An antibody Fv against the sulfur carrier protein CysO

We began with an antibody Fv modelled against the sulfur carrier protein CysO, held there by all three VH binding loops with a little help from VL. Nothing here was measured: both the structures and the changes in binding were computed.

The target sequence was: MPLVRIPTPLRPHAGGSDRCEASGTTVGEVLADLGSSHPALKDRLFDGDDLRRFVNVYVNNEDIRYLDDLATPVAEKDEVSIIPAVAGG

The starting design was: VH: EVQLVQSGAEVKKPGESLKISCKGSGYNFEEYYYGWVRQMPGEGLEWLGIIDDLLDIIKYSPSFQGQVTISVDKSINTAYLHWSSLKASDTAMYFCARYDLVDPKSPDRGTVMDPWGQGTLVTVSS VL: EIQMTQSPSTLSASVGDRVTITCRASQSVKKSLAWYQQKPGKAPKLLIYKASTLQSGVPSRFSASGSGTEFTLTISGLQPDDFATYYCQQYEYLPSAFGQGTKVEIK

Numbering ran sequentially along each chain, with no antibody scheme. In the first VH loop, Tyr32 and Tyr33 lay against CysO Phe54. In the second, Leu55 and Ile57 covered the target's hydrophobic Pro9, Leu10, Pro84 and Val86. VH Asp56 and Asp100 formed salt bridges with CysO Arg44 and Arg53, respectively, and VL Leu94 rested on CysO Val86. Each mutant was built on the baseline, meaning the best design so far, and compared with it.

The first mutant combined VH Asp108Lys and Thr111Pro. The aspartate had grazed CysO Tyr66, and the threonine had leaned on CysO Phe54. In the model, the pair appeared to leave the antibody worse at binding. No reliable pose emerged, though proline may have distorted the third loop, or lysine may have been repelled by CysO Arg65.

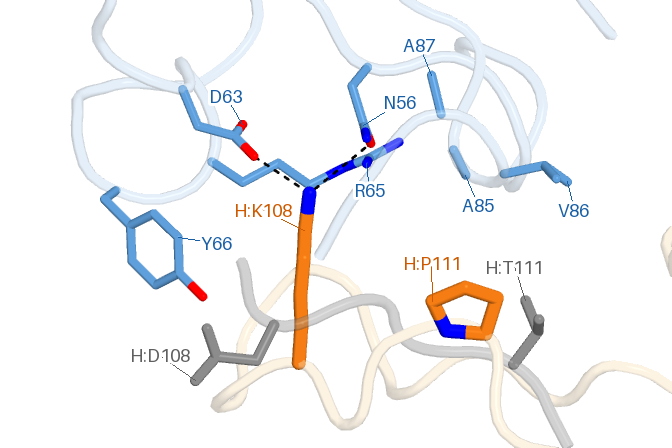
VH Asp108Lys and Thr111Pro near CysO Asp63, Arg65 and Tyr66, with old side chains in gray, new ones in orange and target residues in blue. These views use one predicted model apiece and draw its polar contacts as dashes; the text goes by what most predictions agree on, which may be fewer bonds.

Next came VH Leu101Trp and Arg109Tyr. The leucine had touched CysO Phe54, while the arginine had hydrogen-bonded to the target's Asn56 and lain against its Arg65. This variant was predicted to bind less favorably than the baseline. Its placement was uncertain, so crowding by the new rings was only a guess.

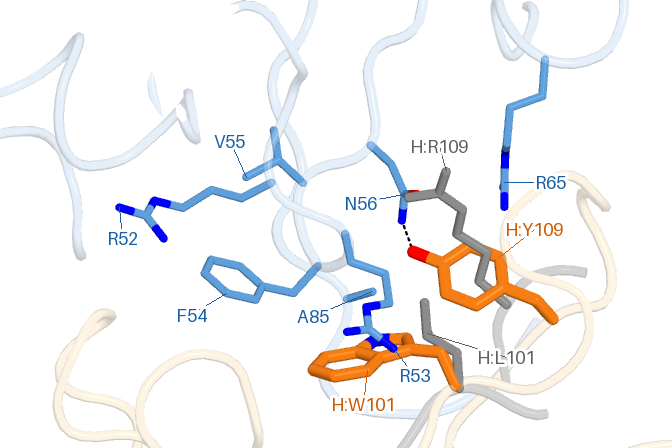
VH Leu101Trp and Arg109Tyr near CysO Phe54, Asn56 and Arg65.

VH Tyr33Phe and Ser106Gly changed a tyrosine lying on CysO Phe54 and Val86 and a serine just brushing CysO Arg65. This variant was predicted to bind about as well as the baseline, which stayed in place. The phenylalanine kept both contacts and added CysO Ala85, while VH Ile50 lost touch with CysO Val86. The tyrosine hydroxyl apparently contributed little.

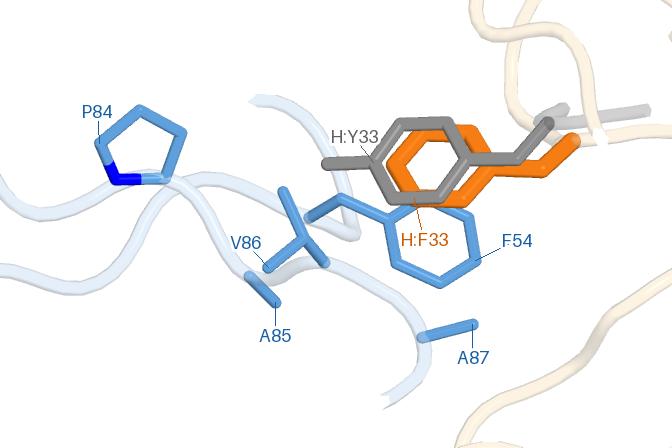
VH Tyr33Phe beside CysO Phe54, Ala85 and Val86.

VH Tyr32Leu replaced a ring resting on CysO Arg53 and Phe54, and came with VL Tyr93Phe, at a position with no lasting target contact. With both put in, predicted affinity roughly held, and neither was kept. Neither new residue steadily touched the target, but VH Glu31 gained a salt bridge to CysO Arg52, perhaps offsetting the lost packing.

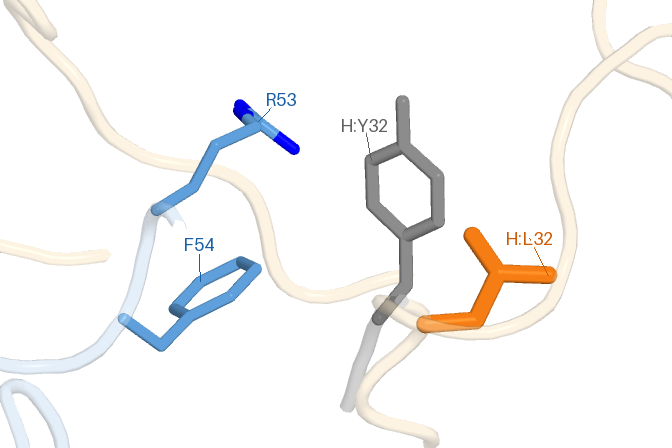
VH Tyr32Leu beside CysO Arg53 and Phe54.

Another mutant joined VH Asp108Val and Arg109Leu with VL Leu94Met. On CysO, the aspartate had skimmed Tyr66, the arginine had met Asn56 and Arg65, and the leucine had covered Val86. The model suggested that these mutations weakened binding. It gave no trustworthy pose, although trading charged loop residues for greasy ones may have suited this polar patch poorly.

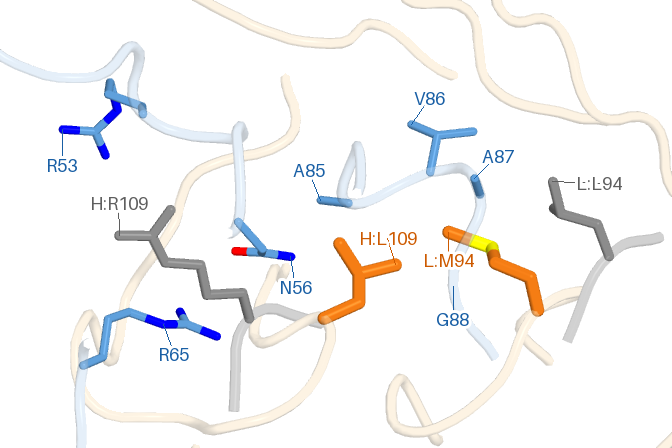
VH Arg109Leu and VL Leu94Met with CysO Asn56, Arg65 and Val86.

Then came VH Leu54Met and Tyr99Arg. The leucine had touched CysO Arg52 and made a backbone hydrogen bond to CysO Arg44, while the tyrosine had scarcely reached CysO Phe54. The simulated complex was less favorable than the baseline, and its geometry was too uncertain to read. An added positive charge could have been unwelcome on this arginine-rich face of the target.

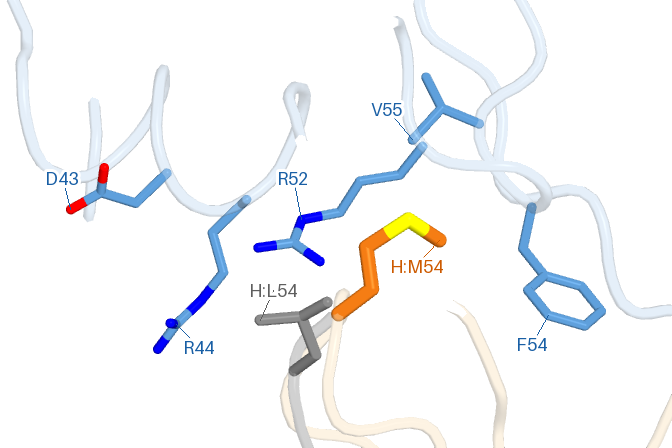
VH Leu54Met near CysO Arg44 and Arg52.

VH Tyr33Phe returned with VH Arg109Thr and VL Lys31Ser. The tyrosine had lain on CysO Phe54 and Val86, and the arginine on CysO Asn56 and Arg65, while the lysine had no regular partner on the target. By prediction, this was about an equally good binder, and the baseline stood. The phenylalanine added CysO Ala85, and the threonine only grazed CysO Arg65. New packing of VH Tyr99 on CysO Ala87 and a backbone hydrogen bond from VH Pro104 to CysO Arg65 may have compensated.

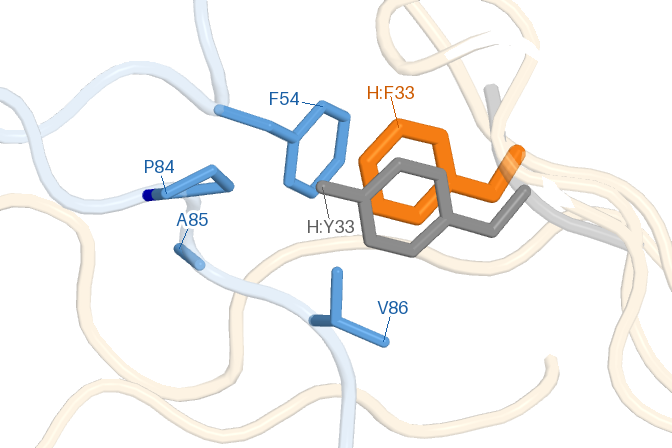
VH Tyr33Phe with CysO Phe54, Pro84 and Val86.

The same two VH residues, starting from the same contacts, were then changed by Tyr33Phe and Arg109Asp. Computed affinity stayed about level, and the mutant was set aside. The ring still met CysO Phe54 and Val86, the aspartate made no stable contact, and VH Pro107 came away from CysO Tyr66. Since even charge reversal was tolerated here, VH Arg109 seemed dispensable.

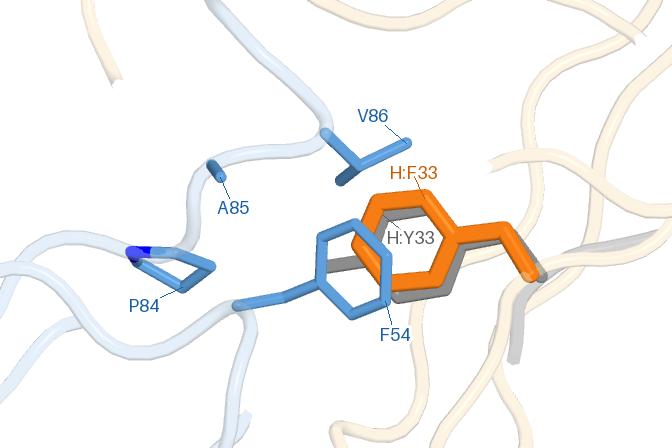
VH Tyr33Phe near CysO Phe54, Ala85 and Val86.

VH Tyr33Asn was paired with VL Tyr91Leu. The first tyrosine had covered CysO Phe54 and Val86, and the second had made no persistent target contact. In the model, the pair appeared to make the antibody far better at binding, and it became the baseline. The asparagine touched only CysO Phe54, and the leucine stayed off the target. VH Tyr32 gained a hydrogen bond to CysO Arg53, but it and VH Thr111 left CysO Phe54, and VH Asp56 lost its bond to CysO His13. These contacts hardly explained so large a gain. Removing bulk may have let the loops settle better, but neither mutation could be credited alone.

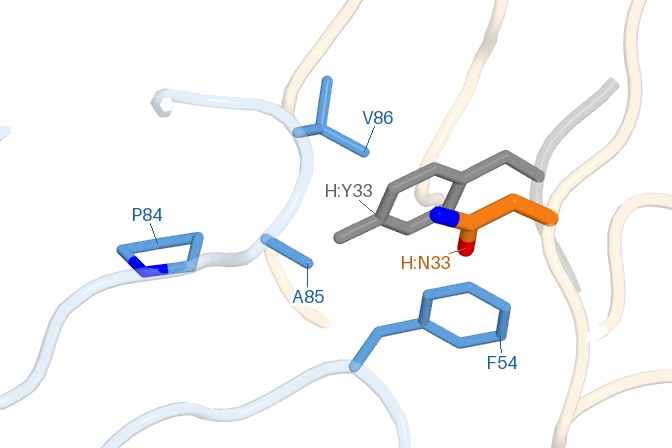
VH Tyr33Asn beside CysO Phe54 and Val86.

On that baseline came VH Asn33Phe, VH Ser106Gly and VL Leu94Ser, at residues that had touched CysO Phe54, brushed its Arg65 and covered its Val86, respectively. The variant was predicted to bind far less favorably. Yet the phenylalanine spread over CysO Phe54, Ala85, Val86 and Ala87, and the glycine and new serine made backbone hydrogen bonds to CysO Arg65 and Gly88. Restored bulk at VH 33 may have been costly, as may the loss of VL Leu94 and VH Ile50 packing on CysO Val86.

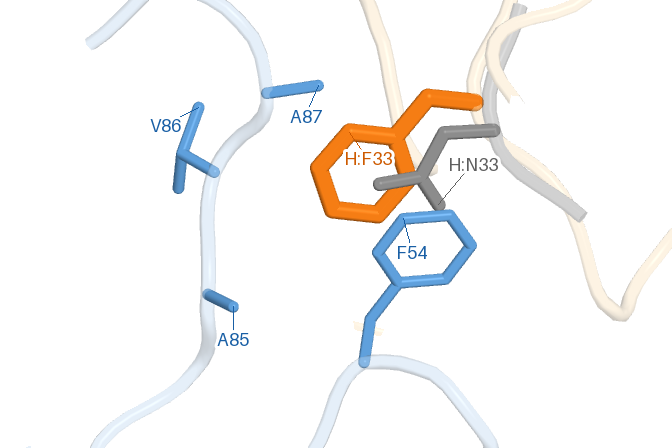
VH Asn33Phe with CysO Phe54, Ala85, Val86 and Ala87.

The next mutant carried VH Tyr32Phe, Leu54Asn and Pro104Trp. On CysO, the tyrosine had lain against and hydrogen-bonded to Arg53, the leucine had touched Arg52, and the proline had skimmed Arg65. This variant was predicted to be the stronger binder and became the baseline. The phenylalanine stayed on CysO Arg53, where the tryptophan joined it, and the asparagine stayed on CysO Arg52. Backbone hydrogen bonds linked VH Asn54 to CysO Arg44 and VH Trp104 to CysO Arg65, while VH Glu31 and Asp56 gained salt bridges to CysO Arg53 and Arg44. Aromatic rings pack well against arginine's flat charged group, so surrounding it with rings and acids plausibly helped, though each mutation's share was unknown.

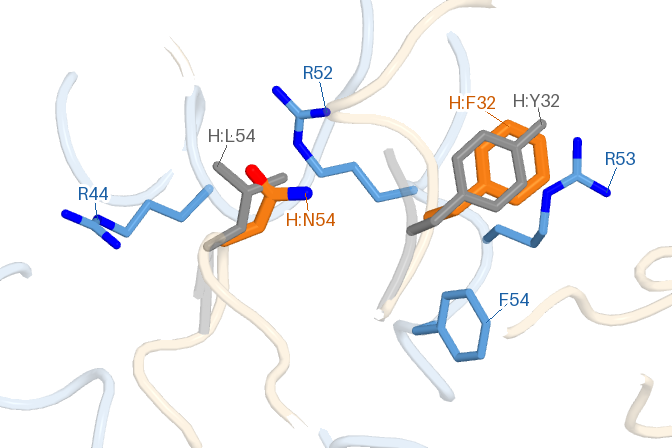
VH Leu54Asn and Tyr32Phe near CysO Arg44, Arg52 and Arg53.

VH Asn33Phe and Leu55Phe followed. The asparagine had touched CysO Phe54, and the leucine had sat among CysO Leu10, Val55 and Pro84. With both rings put in, predicted affinity fell sharply. VH Phe33 added CysO Val86 and VH Phe55 kept the leucine's partners, while VH Asn54 shifted from CysO Arg52 toward Arg44. The larger side chains may have nudged the second loop out of position.

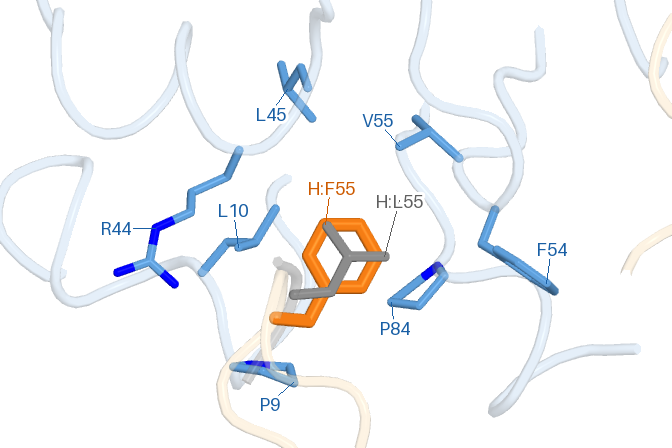
VH Leu55Phe among CysO Leu10, Val55 and Pro84.

VH Leu55Phe was also combined with VL Leu94Ser, changing the leucine in that hydrophobic patch and the one on CysO Val86. The modelled antibody appeared worse at binding. The ring reached further, adding CysO Pro7, Leu45 and Ile82, while the serine merely grazed CysO Gly89 and VH Lys59 moved against CysO Val86. Either the ring fitted less well despite its extra contacts, or the VL leucine was missed, or both.

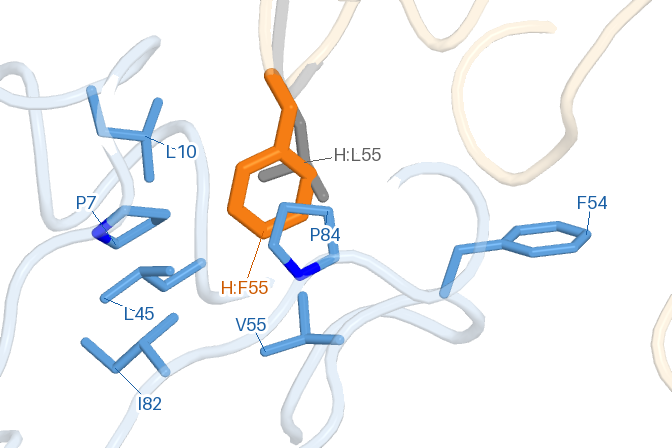
VH Leu55Phe with CysO Pro7, Leu10, Leu45 and Ile82.

VH Asn33Phe and Leu55Phe, at residues facing CysO Phe54 and the hydrophobic patch, were then joined by VL Lys30Tyr, whose lysine had no settled target contact. Computed binding was far less favorable than for the baseline. The tyrosine found no partner, the phenylalanines added CysO Val86 and Pro9, and VH Asn54 again lost CysO Arg52. The VH pair seemed the likelier cause.

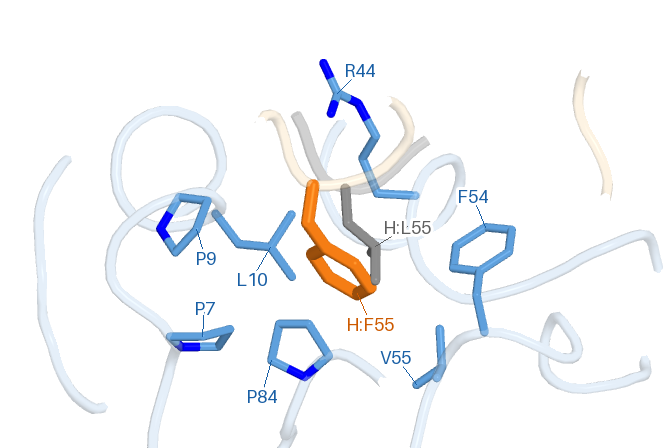
VH Leu55Phe near CysO Pro9, Leu10, Val55 and Pro84.

VH Asn33Phe and Leu55Phe were also tried with VH Asn54Leu, replacing the asparagine that had touched CysO Arg52 and made a backbone hydrogen bond to CysO Arg44. This variant was predicted to be much the weaker binder. The leucine lay against both arginines without that bond, VH Phe33 again added CysO Val86, and VH Phe55 kept the existing partners. Restoring the leucine evidently could not make up for the two rings.

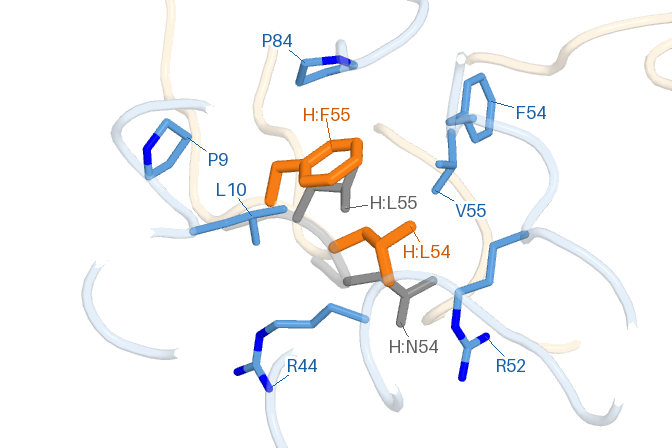
VH Leu55Phe and Asn54Leu with CysO Leu10, Arg44, Arg52 and Pro84.

The best design overall thus carried VH Tyr32Phe, Tyr33Asn, Leu54Asn and Pro104Trp with VL Tyr91Leu. It was predicted to bind far better than the start, with moderate confidence in the modelled interface.

Its sequence was: VH: EVQLVQSGAEVKKPGESLKISCKGSGYNFEEFNYGWVRQMPGEGLEWLGIIDDNLDIIKYSPSFQGQVTISVDKSINTAYLHWSSLKASDTAMYFCARYDLVDWKSPDRGTVMDPWGQGTLVTVSS VL: EIQMTQSPSTLSASVGDRVTITCRASQSVKKSLAWYQQKPGKAPKLLIYKASTLQSGVPSRFSASGSGTEFTLTISGLQPDDFATYYCQQLEYLPSAFGQGTKVEIK

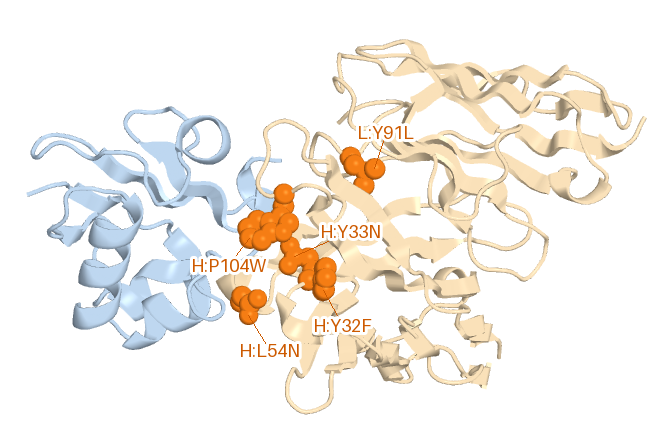
The whole final complex, with CysO in pale blue, the antibody in pale orange and side chains that differ from the start as orange spheres.

So what did CysO want from a binder? The predictions favored aliphatic side chains on its hydrophobic surface: VH Ile50, Leu55 and Ile57, together with VL Leu94. Against the target's Arg44 and Arg53 they favored acids, namely VH Glu31, Asp56 and Asp100, with aromatic rings at VH 32 and 104 flanking CysO Arg53 and VH Asn54 beside CysO Arg44 and Arg52. At CysO Phe54 they favored VH Leu101 and a small, polar asparagine at VH 33, which arrived together with leucine at VL 91.

Above all, the predictions argued against putting a ring back at VH 33, a change shared by every large loss, though never tested alone. Phenylalanine at VH 55 and replacements of VL Leu94 also appeared only in mutants predicted to be weaker. On this target, fit seemed to matter more than extra contacts.